# Fitting a nanobody to a DUF4242 domain-containing protein

How do you grip a surface that is partly greasy and partly polar? This site set alanines, isoleucines and a leucine among amides and charged groups, across helices and neighbouring loops. Covering the hydrocarbon can favor binding, but a polar group buried along with it needs a partner to replace the water it loses.

Our target was a DUF4242 domain-containing protein from a Chloroflexota bacterium, possibly one domain of a larger chain: MARFMCESYPIGIERNQLAATVDNAREIAAEMRAAGVLVNLLSSTFVPADDALFCVVEAPSDAEVISLGKRSGLQFAHVVEAFDVSTEAQTSRRE

The starting binder was this nanobody: QVQLQESGGGLVQAGGSLRLSCAASGNISSIYIFGWYRQAPGKERELVAGILNSATTYYADSVKGRFTISRDNAKNTVYLQMNSLKPEDTAVYYCAVTENVLRLFRGEPDYWGQGTQVTVSS

The two are predicted to dock like this:
Amino acid sequence: MARFMCESYPIGIERNQLAATVDNAREIAAEMRAAGVLVNLLSSTFVPADDALFCVVEAPSDAEVISLGKRSGLQFAHVVEAFDVSTEAQTSRRE
Amino acid sequence: QVQLQESGGGLVQAGGSLRLSCAASGNISSIYIFGWYRQAPGKERELVAGILNSATTYYADSVKGRFTISRDNAKNTVYLQMNSLKPEDTAVYYCAVTENVLRLFRGEPDYWGQGTQVTVSS
């Protein structure tokens, strides 16, 4: 499983519309998992200053991530592999 | 390559109900999402309800609690149940479809229906 940073630019979209967009993507990911496709929408963060929505998606490859974007109608503008950066202290407290 | 045909519009008294239907034909994708828009004379077209491909729904504040969008995927048909109608709901109602959620919310769907008139008299 790898993590991907997925970018969308929802310029002119109201917060409740964006919430509906993310809810839809989360439900589609759940439908994909029920069908045996390993894809998890881990987080979604909107940055108003940049008009940018950032989603972190976990999947075996970018193919599943691109499929989630297409099936959910979000159509990510950019999909790149990403890694969490942790400190030595955080790693030592791993549970 | 997608055609949308609305039906169910008409004249109704305030407080009444109407049910709009939108039959989709042509090259219909399972990832299509639908919206109902309306345009009153002299006003901009606005999205009043959307149904996304997970069945997640969206409603404009002005119709929330009074309108219900639903879909029947087997028939490629989308419905708008409009209850407690007000004279302010008078408009031409358009069905529209897209594969892009952001295009739906921006009012830039891929295909439009011809529209159906809804007139609410006081």

Every structure and outcome here was computed, and none was confirmed by experiment. Numbering runs sequentially along each chain, without an antibody scheme. Each round tested one or more swaps on the incumbent, the best design up to then.

## Round 1: V101T

We began in the binder's CDR3 loop. V101 rested against the target's T21 and G73, and its backbone hydrogen-bonded to that of G73. For the V101T variant, predicted binding deteriorated, so valine stayed.

Threonine kept the T21 contact and the backbone bond, and added a hydrogen bond to the target's S72 backbone, but stopped packing against G73. The new bond perhaps failed to repay the cost of replacing a methyl with a hydroxyl.

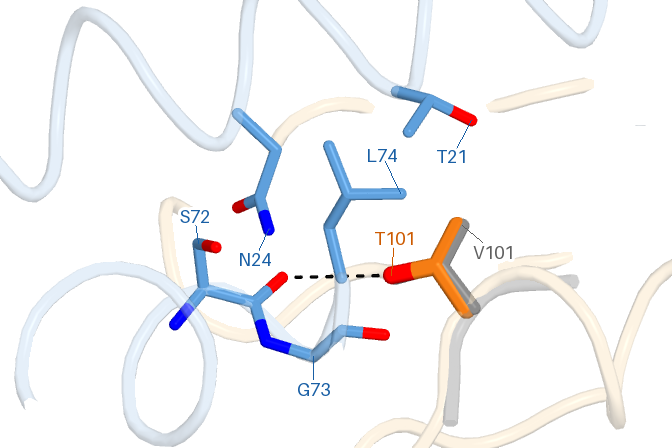
V101T near the target's T21, S72 and G73, with the old side chain gray, the new one orange and target residues blue. These views use one predicted model apiece and draw its polar contacts as dashes; the discussion ignores those that don't recur across predictions.

## Round 2: N53S

In CDR2, N53 hydrogen-bonded to the target's N24 and to the backbone of its R71. The N53S variant was a keeper, predicted to bind better, and became the incumbent.

Serine preserved both links and added a bond from its own backbone to N24, while the binder's L102 gained contact with the target's I13. The shorter side chain may have let the loop settle closer.

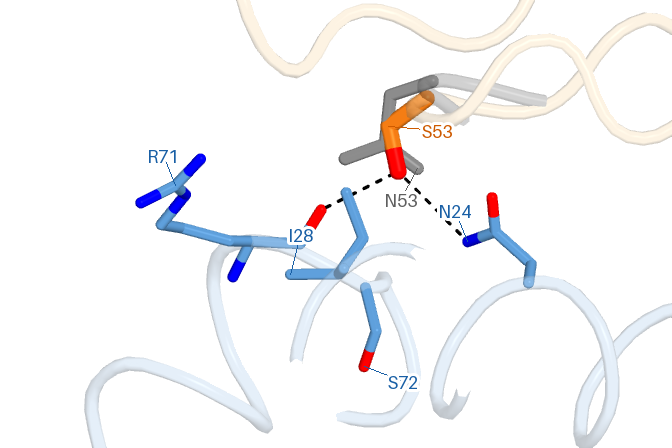
N53S with the target's N24, I28 and R71.

## Round 3: S53Q/T56D/F105S

S53 held those hydrogen bonds, T56 lay against the target's A20 and N24, and F105, in CDR3, covered the target's I13 and Q17. The predicted outcome of S53Q/T56D/F105S was a large loss.

No reliable pose emerged. Added length, a new charge or the missing ring could each have been responsible.

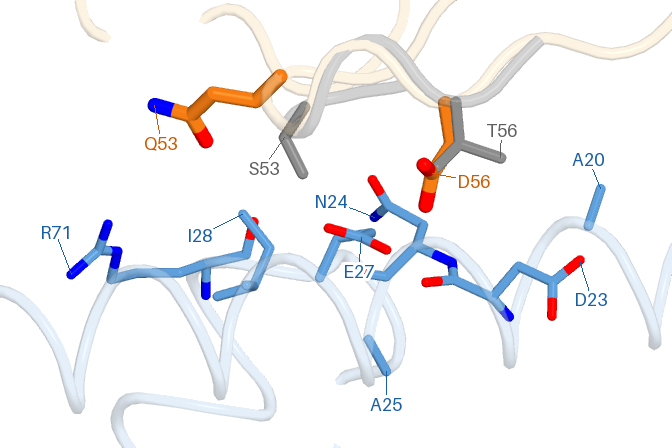
T56D and S53Q laid onto the earlier pose, near the target's A20, N24 and R71.

## Round 4: L52I

L52, in CDR2, leaned on the target's helix at A20 and N24. On a quick pass, L52I seemed to hurt predicted binding badly.

The variant had no convincing placement. Isoleucine is just as greasy as leucine but branches nearer the backbone, which may have fitted poorly in this pose.

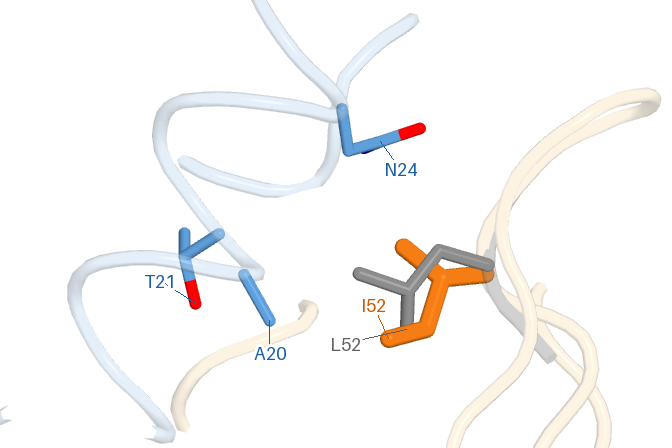
L52I beside the target's A20, T21 and N24.

## Round 5: E99I

E99, in CDR3, only grazed the target's G73. For the E99I variant, computed binding deteriorated sharply.

The pose became uncertain, which so faint a contact cannot explain. The glutamate might have supported the shape of its own loop.

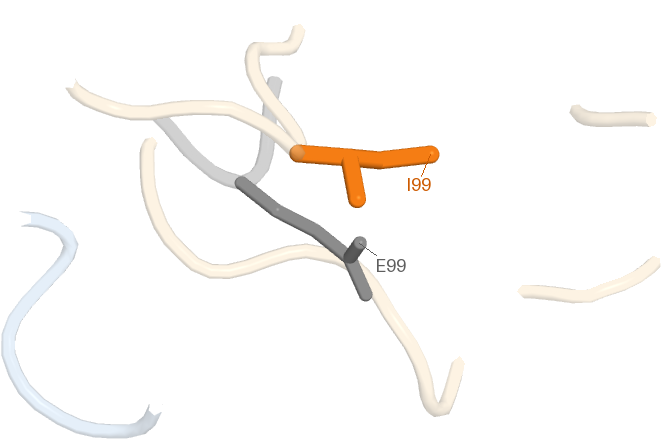
E99I laid onto the earlier pose, with no target residue close enough to draw.

## Round 6: F105Q

The ring of F105 lay across the target's I13 and Q17. The F105Q variant was one to drop, predicted to bind far worse.

It yielded no dependable pose. A flexible amide was probably a poor substitute for a broad nonpolar face against isoleucine.

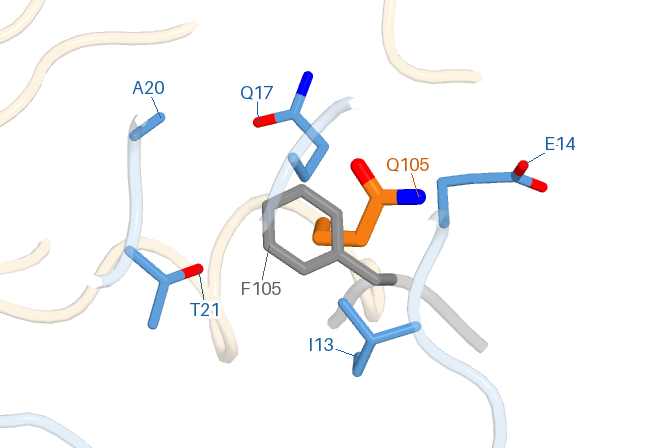
F105Q with the target's I13, Q17 and A20.

## Round 7: Y58L

Y58, in CDR2, both packed against the target's Q17 and hydrogen-bonded to it. The modelled outcome of Y58L was a large loss.

Leucine merely brushed the target's A20. Elsewhere, the binder's T56 lost the target's N24, L102 lost the target's I13, and R106 lost its bond to the target's Y9 backbone. Tyrosine's hold on Q17 apparently steadied this whole arrangement.

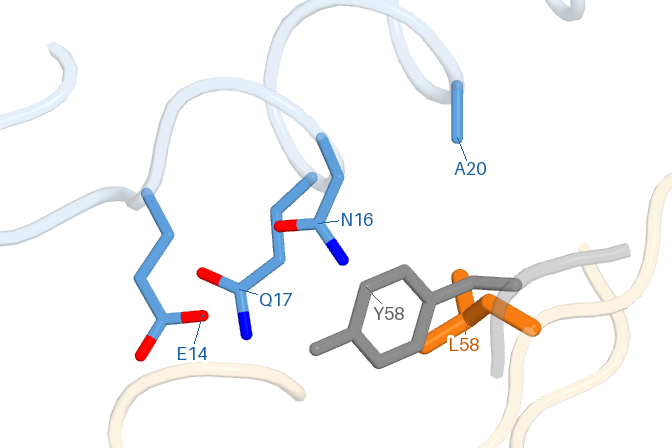
Y58L near the target's N16, Q17 and A20.

## Round 8: F105N

F105 still covered the target's I13 and Q17. A quick look at F105N suggested severe harm to predicted binding.

Again there was no trustworthy pose. The shorter amide had failed like the longer one, suggesting a need for hydrophobic bulk.

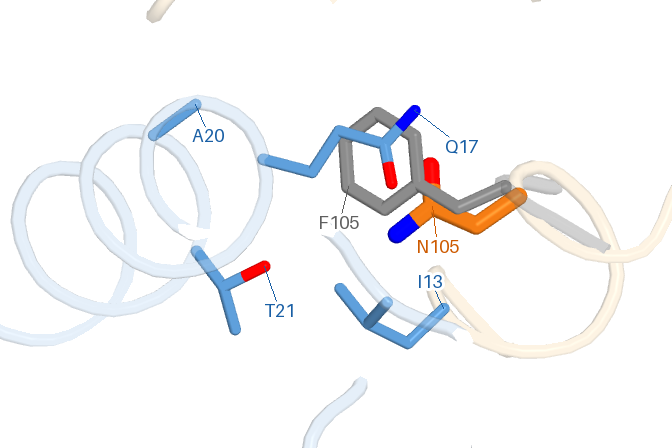
F105N laid onto the earlier pose, by the target's I13, Q17 and T21.

## Round 9: I31P

Over in CDR1, I31 pressed against the target's K70 and R71. For the I31P variant, predicted binding improved, and it became the incumbent.

Proline made only glancing contact with R71, so the contacts did not explain the gain. Its ring restricts the backbone and may have held the loop in a useful shape.

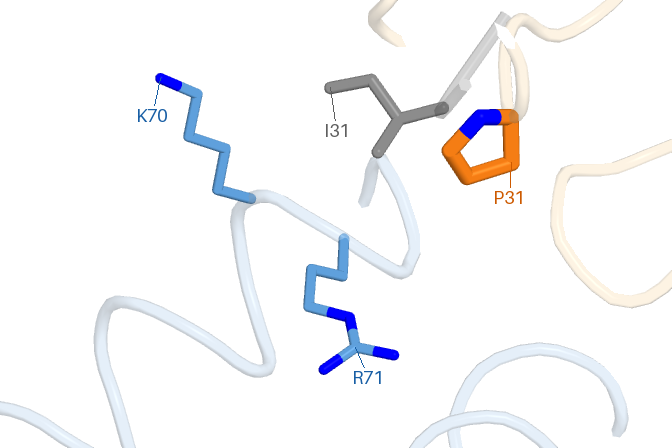
I31P beside the target's K70 and R71.

## Round 10: L52I

This swap returned with P31 in place, and L52 still resting on the target's A20 and N24. The L52I variant was another to drop, with far weaker binding predicted.

Its placement remained unresolved. Proline in CDR1 had evidently not been enough to accommodate isoleucine here.

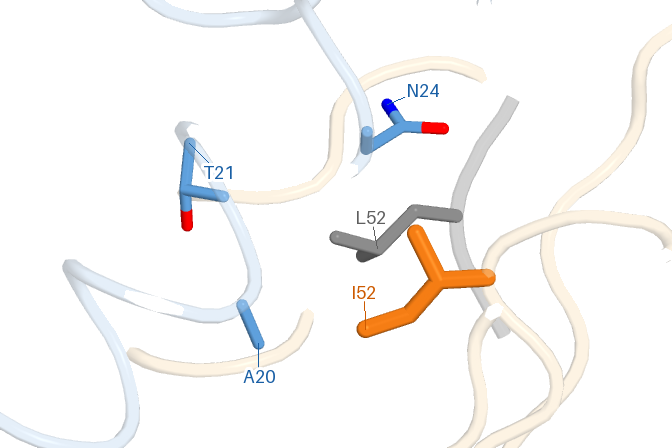
L52I in the P31 design, with the target's A20, T21 and N24.

## Round 11: I33T/F34M/L52I

In CDR1, I33 skimmed the target's S72 and G73, and F34 made no lasting contact. L52 sat on the target's A20 and N24. The computed outcome of I33T/F34M/L52I was a large loss.

No credible pose formed. Since L52I had already failed alone, this told us little about its companions.

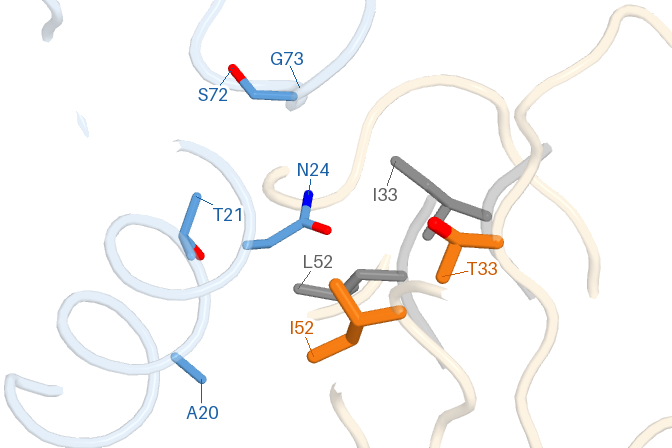
L52I and I33T with the target's A20, N24, S72 and G73.

## Round 12: E99K/L102I/F105L

All these swaps fell in CDR3. E99 grazed the target's G73, L102 touched the target's P10 and I13, and F105 covered I13 and Q17. At a glance, E99K/L102I/F105L seemed to hurt predicted binding greatly.

The binder shifted. K99 brushed the target's N24, I28 and R71, I102 met the target's T21, G73 and L74, and L105 retained the ring's partners. The binder's P31 and N100 gained contacts, but L52 left the target's A20 and S53 lost its bonds to N24. Those CDR2 losses may have outweighed the gains, though no single swap could be blamed.

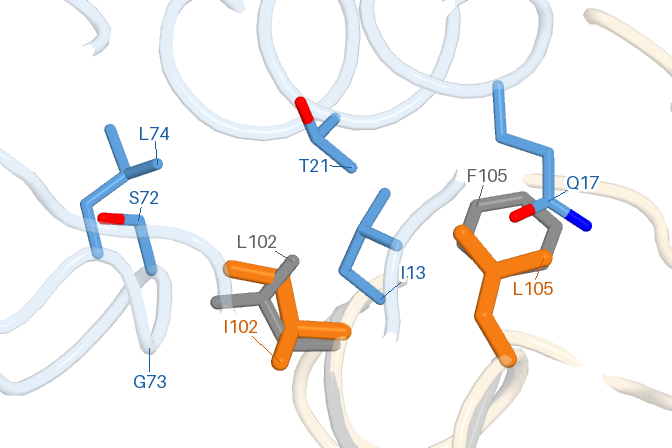
L102I and F105L, with the old binder laid onto the new pose, near the target's I13, Q17, T21 and L74.

## Round 13: Y58P

Y58 still packed and hydrogen-bonded against the target's Q17. For the Y58P variant, modelled binding deteriorated.

Like leucine, proline only grazed the target's A20. Losing Q17 was the likely shared cost, although the contacts left it unclear why proline suffered less.

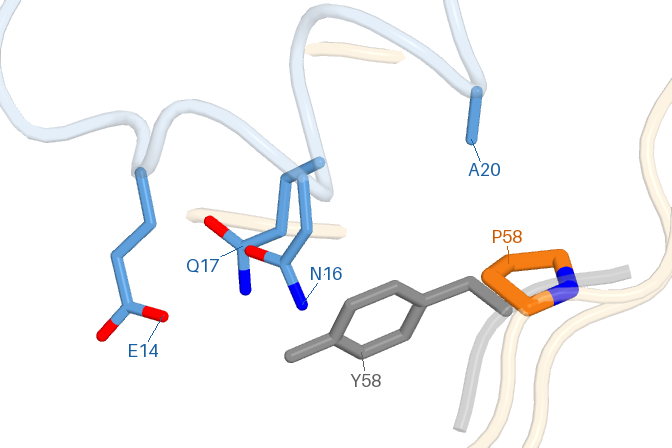
Y58P near the target's N16, Q17 and A20.

## Round 14: I33T/L52I/A55G

I33 skimmed the target's S72 and G73, L52 rested on the target's A20 and N24, and A55, in CDR2, brushed N24. The I33T/L52I/A55G variant was a keeper, expected to bind better, and all its swaps carried forward.

The pose shifted. I52 now lay against the target's D23, N24 and E27, T33 lightly touched N24, and G55 had no stable contact. The binder's S53 gave up its bonds to the target's N24 and R71, while P31 gained packing on the target's E27, I28 and E31.

Why did isoleucine work now? Glycine may have freed CDR2 to seat it differently. But this variant also kept F34, unlike round 11, and A55G was never tested alone, so the credit belonged to the combination.

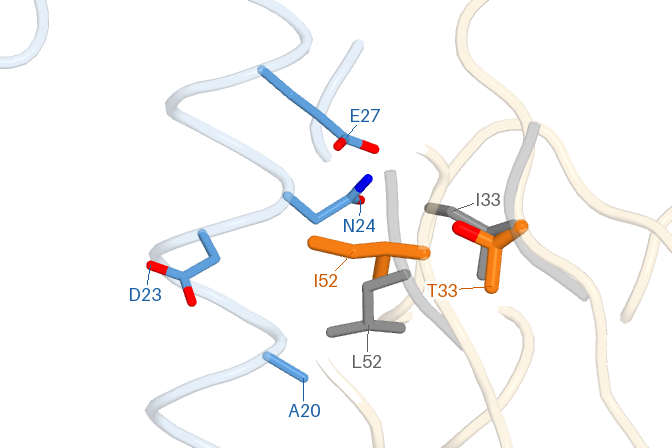
L52I and I33T, with the old binder laid onto the new pose, by the target's D23, N24 and E27.

## Round 15: Y58T

In the new pose, Y58 packed against the target's Q17 without the hydrogen bond. The predicted outcome of Y58T was essentially no change, and the incumbent stayed.

Threonine just reached the target's N16 and Q17, and the binder's F105 lost the target's A20. Tyrosine may have mattered less once its hydrogen bond was gone.

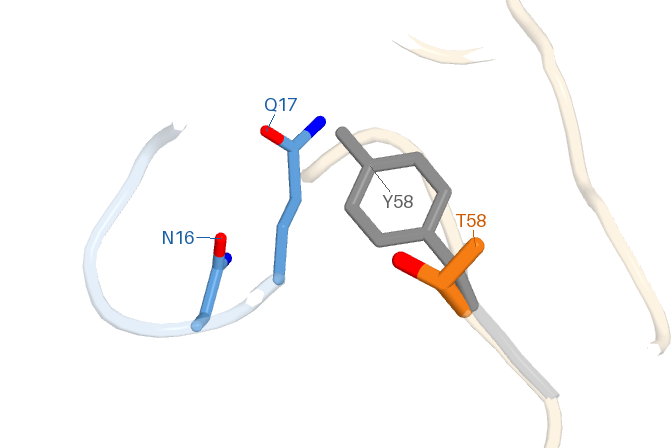
Y58T beside the target's N16 and Q17.

## Round 16: I52Y/Y58L/F105S

I52 lay on the target's D23, N24 and E27, Y58 on its Q17, and F105 across its I13, Q17 and A20. A quick pass on I52Y/Y58L/F105S pointed to heavy damage to predicted binding.

No firm pose remained. Serine at 105 echoed the earlier polar failures, but crowding at 52 or leucine at 58 could also have contributed.

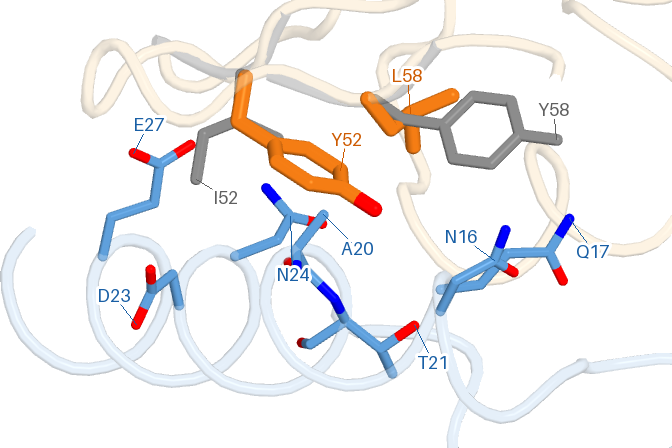
I52Y and Y58L laid onto the earlier pose, near the target's Q17, D23, N24 and E27.

## Round 17: S54H/V101Q/R106F

S54, in CDR2, hydrogen-bonded to the target's E27 through both backbone and side chain. V101 packed on the target's A20, T21 and N24, with a backbone bond to N24. R106 grazed the target's P10, I11 and G73. For the S54H/V101Q/R106F variant, predicted binding deteriorated steeply.

It could not be placed with confidence. Losing the serine hydroxyl or forcing an amide into valine's snug spot were plausible causes, but neither was isolated.

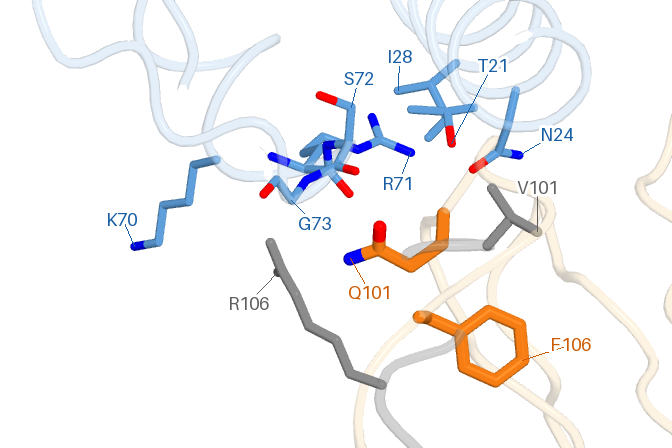
V101Q and R106F laid onto the earlier pose, by the target's T21, N24 and G73.

## Round 18: T33G

T33 made only light contact with the target's N24. The T33G variant was one to drop, with much poorer binding computed.

Glycine held no steady contact. The binder's I52 lost its packing on the target's E27, S53 its backbone bond to E27, and T56 its contact with the target's A20. Threonine may therefore have been bracing neighbouring CDR2.

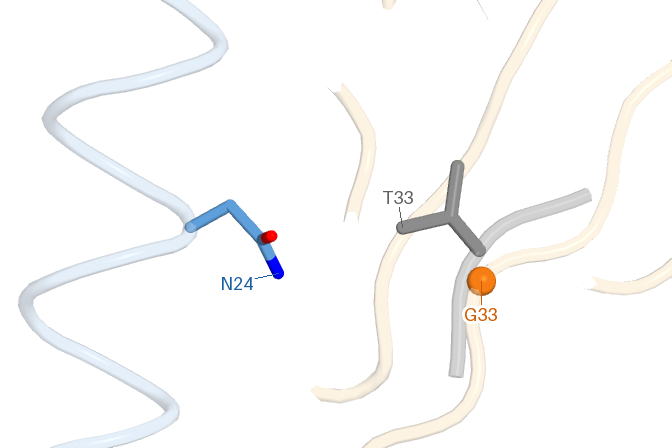
T33G beside the target's N24.

## The resulting design

The overall best came from round 14 and carried I31P/I33T/L52I/N53S/A55G. It was predicted to bind far better than the start, with a confidently modelled interface.

Its sequence was: QVQLQESGGGLVQAGGSLRLSCAASGNISSPYTFGWYRQAPGKERELVAGIISSGTTYYADSVKGRFTISRDNAKNTVYLQMNSLKPEDTAVYYCAVTENVLRLFRGEPDYWGQGTQVTVSS

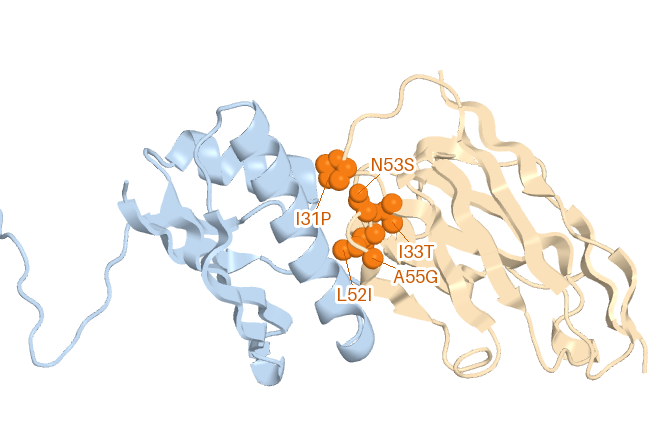
The final complex, target pale blue and binder pale orange, with side chains that differ from the start as orange spheres.

## What this target wants

The predictions favored a nonpolar CDR3 face. V101 sat on the target's A20, T21 and N24, L102 on its I13, T21, G73 and L74, and F105 on its I13, Q17 and A20. Beside them, the binder's N100 hydrogen-bonded to the target's R71 backbone.

Along the helix, they favored small polar CDR2 residues around a hydrophobic I52. The binder's S53 and S54 bonded to the target's E27, and T56 to its D23. Isoleucine at 52 succeeded only alongside T33 and G55. In CDR1, proline at 31 was favored, ending up against the target's E27, I28 and E31. At binder position 58, tyrosine was preferred in the earlier pose, while threonine did about as well in the later one.

The predictions argued against polar replacements at binder positions 101 and 105, leucine or proline at 58 in the earlier pose, isoleucine at 99 and glycine at 33. Those last two were a warning against assuming that a residue with little target contact is free to change.